The target is a YdhG-like domain-containing protein from Bacilli: MADKRRENEEVNQFILKLPEDIQNIASALRKIILNSSQELQEEFKWSMPNYSYKGLVCYIQTAKSHVNLGFHRGNVLQEKDTNKLLQGSGKALRYIRVKKMEEVQPEAIASLIEEAVRLNEELSS

The starting binder is a 115-residue nanobody: QLQLVESGGGLVQAGGSMRLSCAASRNGDIVIMGWHRQAPGKQRELVAKIFVGEKNYADSVKGRFTISRDNTKNTVYLQMNSLKVEDTAVYYCAARLVGRVSDYWGQGTQVTVSS

The two are predicted to dock like this:
């Protein structure tokens, strides 16, 4: 269970306004993110949740029929993505698109977040 | 350093249309680009953004405003139709680069909608 003291209030309000199915997916992803590293900082920027530790780590982007969990170092993370969750063709960004709650893979997602945190730690030292 | 230059603001009558432009000083590595606005006495709010090929709008402008991007010119546009007095604000172009925590902001352009 995520520590509610780390939850950003603007993100709380944003999630509450989402349609029920999108709200459930976004809340599950948020919980996985915050539980994957206690050092992640949650901010509400560009009308979406953003997560950082020594640089940007990931974001939650909601749409009408899906939620994307995106990674700022996605091209690098793709080498460690054994479950082939990451998609996208941009230079750096990759994302996991979730259309239904049952598509959420908590352990695989947590592993990618932990790796993204390690990458930022290595680059900052 | 990224510089953002807005243009196209001014005075318009309610019901009218206006197009804002924002030119970025370089291409590459821009991951979000879009518009925020700040009306007198109010907090700055997102109007529209383009992020990972998806467009998003504030509820107050859906159906009236359209954001678009010309990647060949590093320029984003905001087409504003059916303008209302409550759309009066300073409109700011903003962008986020890959790997940067902080956003880049233009100086803003005034849009005034008269009744």

The site combines target loop residues, including Trp46, Leu56 and Lys91 to Leu93, with strand residues such as Met48, Tyr59 and Gln61. The nanobody meets it with its three binding loops, CDR1, CDR2 and CDR3, and part of its framework. Numbering runs sequentially along each chain and follows no antibody scheme. None of these binders has been made or tested; all structures and binding effects are predictions. Each round makes a substitution in the best design so far, the incumbent.

## Round 1: F51Y

Computed for F51Y: far weaker binding to the target. In CDR2, Phe51 rests against the target's Met48, Tyr59, Gln61 and Leu93. Tyrosine adds only a hydroxyl, which this largely nonpolar patch may have no room or partner for. The variant has no reliable pose in which to check that idea.

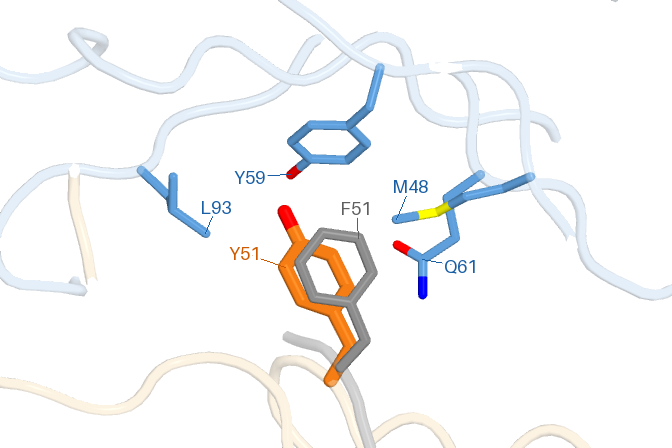
F51Y laid onto the earlier pose, with the old side chain gray, the new one orange, and target residues Met48, Tyr59, Gln61 and Leu93 blue. Here and below, any dashes link polar atoms that lie close in one sampled model; the text goes by what most predictions agree on, which may be fewer bonds.

## Round 2: V52K

For the V52K variant, predicted affinity declines sharply. Val52 of CDR2 lies against the target's Tyr95, whereas the lysine variant cannot be placed with confidence. A long, positive side chain may be unwelcome on a surface that already carries Lys91 and Arg97.

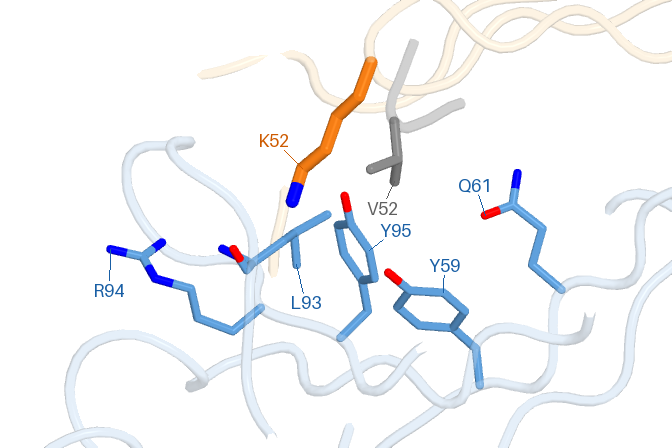
V52K laid onto the earlier pose, with target residues Tyr59, Gln61, Leu93, Arg94 and Tyr95.

## Round 3: E54I

Built from the incumbent, the E54I variant is predicted to be much the weaker binder. Glu54 of CDR2 forms a salt bridge with the target's Arg97. Isoleucine has no charge to offer, which plausibly explains the loss, although the variant's own contacts are uncertain.

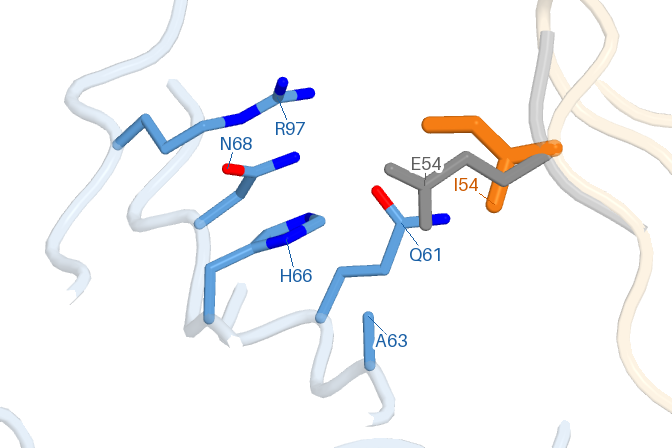
E54I laid onto the earlier pose, with target residues including His66, Asn68 and Arg97.

## Round 4: R96A

Computed for R96A: tighter binding. Arg96 of CDR3 hydrogen-bonds to the target's Asn50 and touches Leu56, while alanine sits against Trp46 instead. The target's Lys45 also gains a hydrogen bond from the backbone of binder Val101 and a salt bridge with binder Asp103. Removing a bulky side chain seems to let the loop settle, repaying the lost contacts. R96A is carried forward.

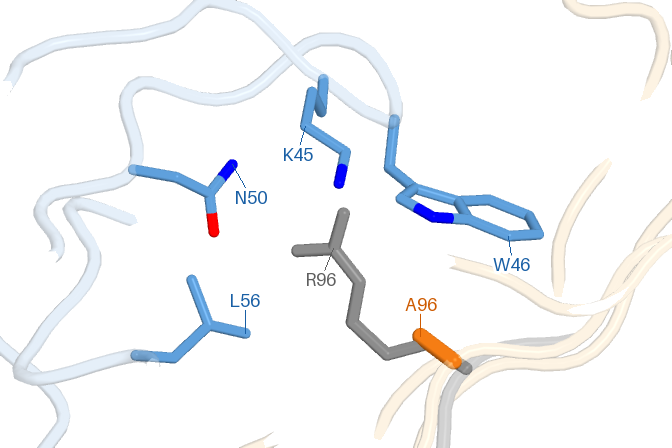
R96A with target residues Lys45, Trp46, Asn50 and Leu56.

## Round 5: A94D

For the A94D variant, modelled affinity falls steeply. Ala94, at the base of CDR3, presses its methyl group against the target's Trp46. No dependable pose emerges with aspartate, which would probably crowd the ring and bury a charge that prefers water.

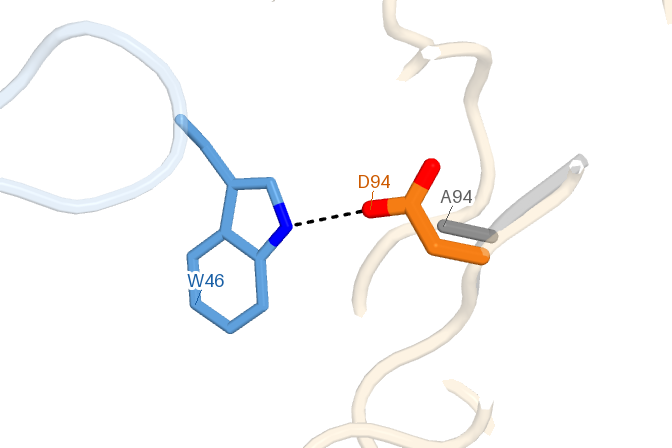
A94D with target residue Trp46.

## Round 6: A94I

The A94I variant is expected to bind far more weakly than the incumbent. Isoleucine is nonpolar like the alanine beside the target's Trp46, yet it too leaves the pose unresolved. Since a charged and a hydrophobic replacement both fare badly, limited space is the simplest inference.

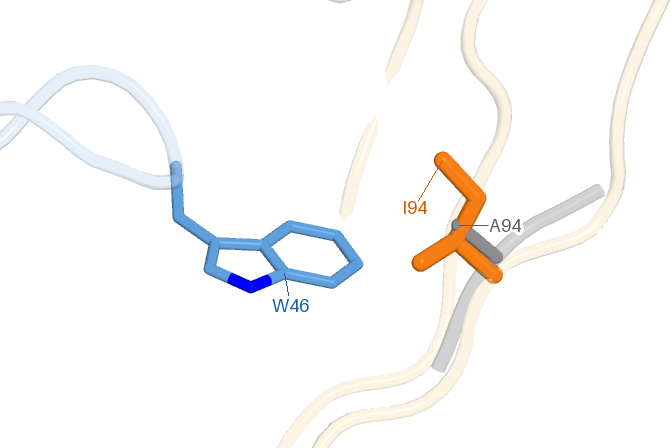
A94I with target residue Trp46.

## Round 7: K49L

Computed for K49L: weaker binding. Lys49 of CDR2 lies along the target's Trp46 and donates a hydrogen bond to its backbone. Leucine keeps the packing but cannot make the bond, suggesting that lysine's amino group contributes something hydrocarbon alone cannot replace.

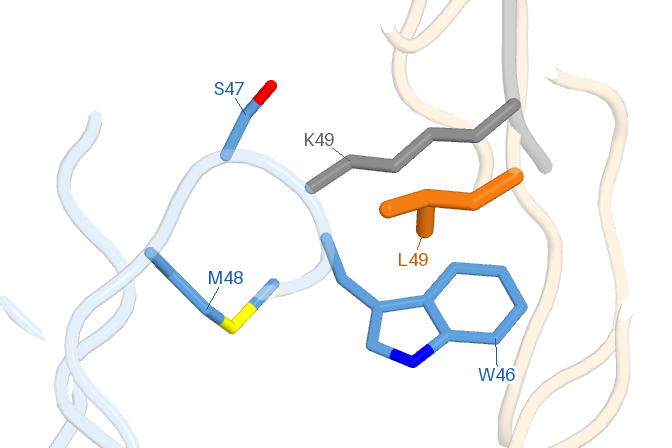
K49L with target residues Trp46, Ser47 and Met48.

## Round 8: V98H

For the V98H variant, predicted affinity holds about steady. Val98 of CDR3 contacts the target's Ala92. Histidine retains that contact, leans on His72 and hydrogen-bonds to the His72 backbone. The additions bring no clear benefit, perhaps because stripping water from a polar ring offsets them. The incumbent keeps valine.

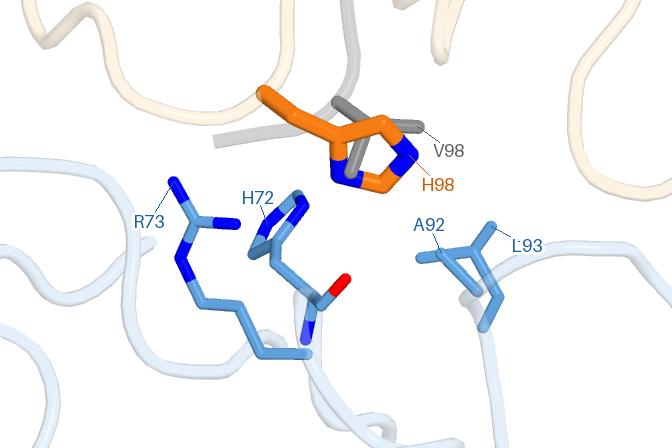
V98H with target residues His72, Arg73, Ala92 and Leu93.

## Round 9: G34L

Made from the incumbent, the G34L variant is by far the weaker binder in the prediction. Gly34 of CDR1 only grazes the target's Trp46, and with leucine there is no trustworthy pose. A residue that makes little contact can still matter: glycine may leave the space that the tryptophan needs.

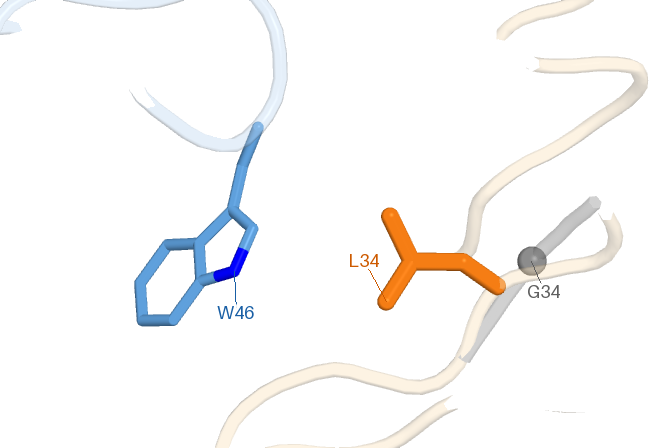
G34L with target residue Trp46.

## Round 10: V52D

Computed for V52D: much tighter binding. In the incumbent, Val52 merely brushes the target's Gln61 and Leu93. Aspartate settles against Leu93, while binder Phe51 loses contact with the target's Gln61. These modest changes do not explain so large a gain. A short, negative side chain may suit the neighborhood of the target's Lys91, which would also fit the poor result for lysine at position 52. The incumbent becomes V52D/R96A.

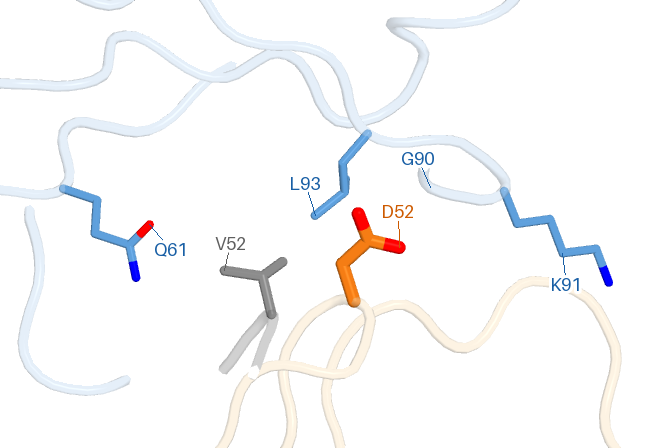
V52D with target residues Gln61, Gly90, Lys91 and Leu93.

## Round 11: V98N

For the V98N variant, computed affinity drops heavily. By now Val98 rests on the target's His72 and Arg73 and shares a backbone-to-backbone hydrogen bond with Leu56. Asparagine gives these up and scarcely reaches His72 and Ala92, and binder Val101 parts from the target's Lys54. The side chain apparently helps position the loop, so changing it can cost even a backbone bond.

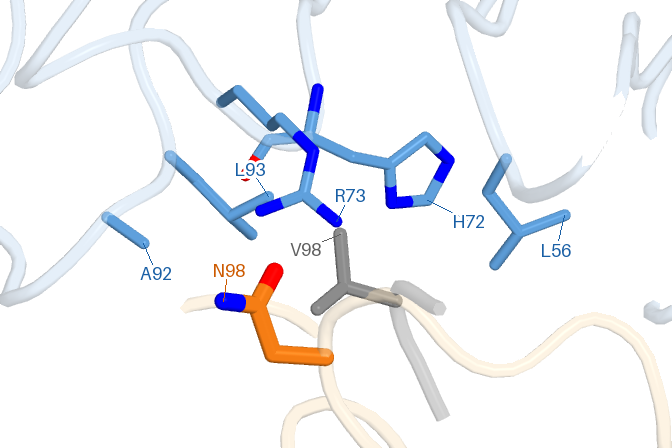
V98N with target residues Leu56, His72, Arg73, Ala92 and Leu93.

## Round 12: D103W

Set against the incumbent, the D103W variant is predicted to be the weaker binder. Asp103 of CDR3 touches the target's Lys45 and Trp46, forming a salt bridge with the first and a hydrogen bond with the second. Tryptophan keeps only the packing against Trp46, and the pose shifts.

Binder Asp29 gains a salt bridge with the target's Lys91, and binder Val31 and Phe51 reach Trp46. However, the framework's His36 and Leu46 leave that ring, and binder Lys49 loses its bond to the target backbone. The new contacts seem not to cover the losses.

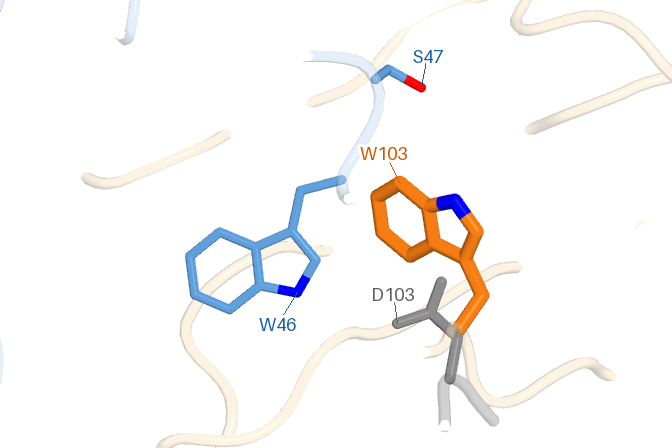
D103W, with the old binder laid onto the new pose, beside target residues Trp46 and Ser47.

## Round 13: A96R

Computed for A96R: far weaker binding. Restoring arginine trades alanine's contact with the target's Trp46 for the earlier ones with Asn50 and Leu56. Binder Phe51 regains the target's Gln61, but binder Val98 loses its backbone bond to Leu56 and its hold on His72 and Arg73. As in round 4, arginine appears to make its own contacts at the expense of the rest of CDR3.

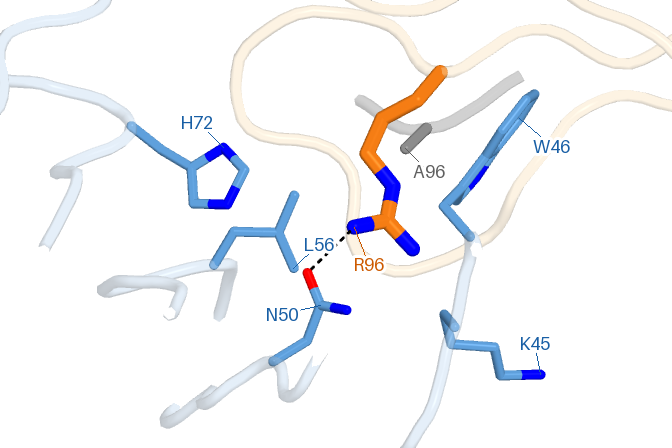
A96R with target residues Lys45, Trp46, Asn50, Leu56 and His72.

## Round 14: A96M

For the A96M variant, predicted affinity declines. Methionine keeps alanine's contact with the target's Trp46 and adds Leu56, and binder Phe51 again reaches Gln61. Yet binder Val98 loses its backbone bond to Leu56, and Val101 leaves the target's Lys54. Because methionine is uncharged, bulk looks like at least part of the trouble at position 96.

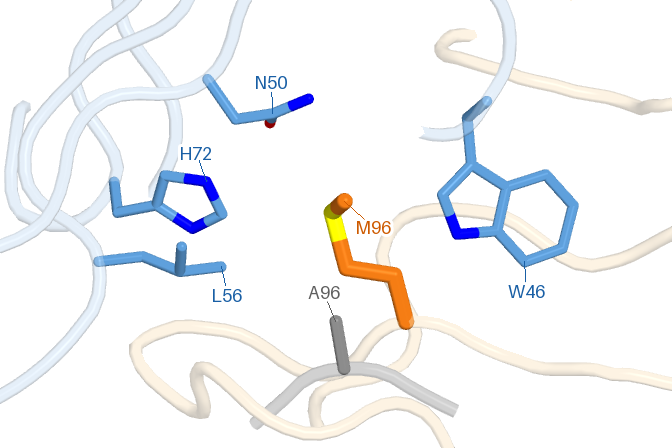
A96M with target residues Trp46, Asn50, Leu56 and His72.

## Round 15: D103F

Derived from the incumbent, the D103F variant is modelled as a much weaker binder. Phenylalanine can supply neither aspartate's salt bridge to the target's Lys45 nor its hydrogen bond to Trp46, and no convincing pose results. Both aromatic replacements point toward a need for polar pairing here.

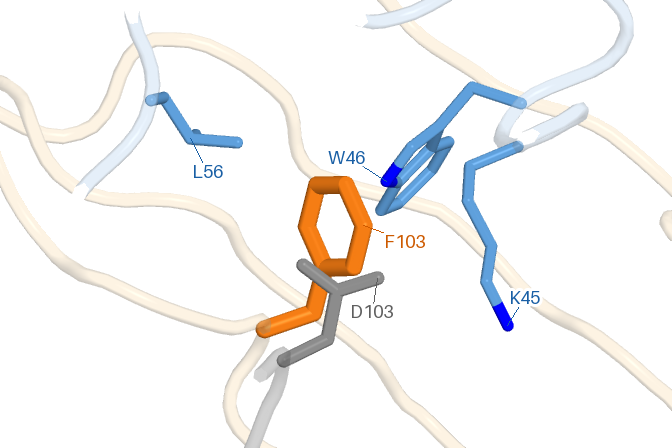
D103F with target residues Lys45, Trp46 and Leu56.

## Round 16: L97V

Computed for L97V: essentially unaltered binding. Leucine and valine at this CDR3 position both make only glancing contact with the target's Leu56, so shortening the side chain probably costs little. Binder Phe51 picks up the target's Gln61 without evident benefit. Leu97 stays.

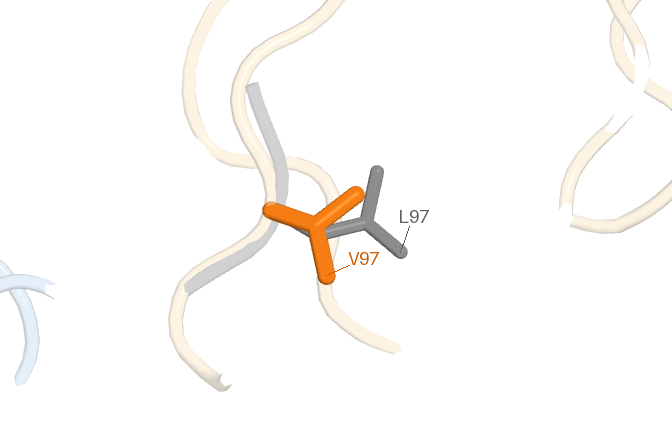
L97V, with no target residue close enough to be drawn.

## Round 17: F51M

For the F51M variant, predicted affinity improves. Methionine touches the same target residues as phenylalanine: Met48, Tyr59 and Leu93. The difference appears next door, where binder Asp52 now meets the target's Gly90 and hydrogen-bonds to the backbone of Lys91 and Ala92. A flexible, nonpolar chain may fill the patch while letting aspartate approach that loop, something the rigid rings of phenylalanine and tyrosine might hinder. F51M joins the incumbent.

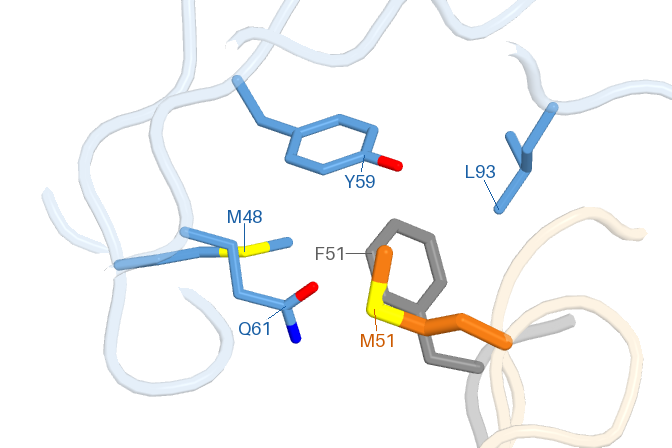
F51M with target residues Met48, Tyr59, Gln61 and Leu93.

## Round 18: L97V

Rebuilt from the new incumbent, the L97V variant is expected to be neither clearly stronger nor weaker. Once again, either side chain only skims the target's Leu56, consistent with a position at the margin of the interface. The substitution is not kept.

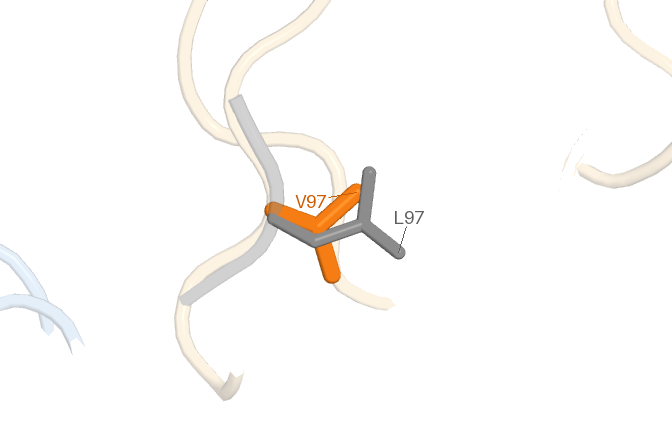
L97V in the Met51 background, with no target residue near enough to be drawn.

## What the target asks of a binder

The best design overall, F51M/V52D/R96A, is predicted to bind far more tightly than the start: QLQLVESGGGLVQAGGSMRLSCAASRNGDIVIMGWHRQAPGKQRELVAKIMDGEKNYADSVKGRFTISRDNTKNTVYLQMNSLKVEDTAVYYCAAALVGRVSDYWGQGTQVTVSS

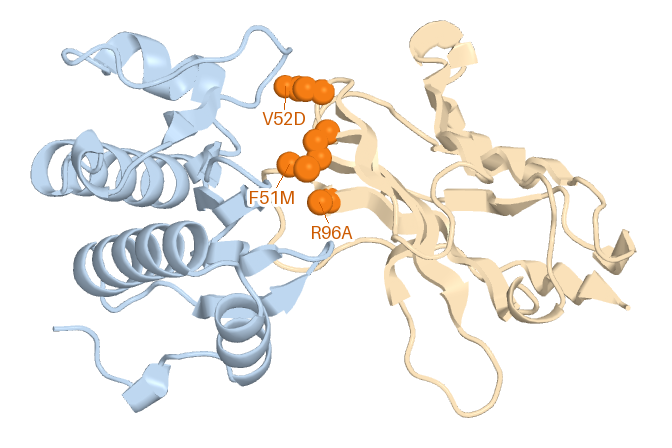
The final complex, with the target pale blue, the binder pale orange and the side chains that differ from the start as orange spheres.

The predictions favor a close-fitting pocket around the target's Trp46, lined by the binder's Ile32, His36, Leu46, Lys49, Ala94, Ala96 and Asp103. Small residues are preferred at binder positions 34, 94 and 96, where every larger one tried lowers predicted affinity. The pocket also benefits from polar partners: Lys49 for the backbone of Trp46, and Asp103 for both Trp46 and the target's Lys45.

In CDR2, the favored pattern is a flexible, nonpolar methionine at 51 against the target's Met48, Tyr59 and Leu93, with aspartate at 52 bonding to the target backbone from Lys91 to Leu93. Glutamate is preferred to isoleucine at 54, though its salt bridge is a feature of the starting interface and is not seen in the final one. In CDR3, Val98 and Val101 combine packing with backbone hydrogen bonds, while position 97 accepts leucine or valine.

The predictions argue against tyrosine at 51, lysine at 52, asparagine at 98, and hydrophobic replacements for the charged residues at 49 and 103. They also disfavor larger side chains that gain a contact of their own while displacing their neighbors from the target.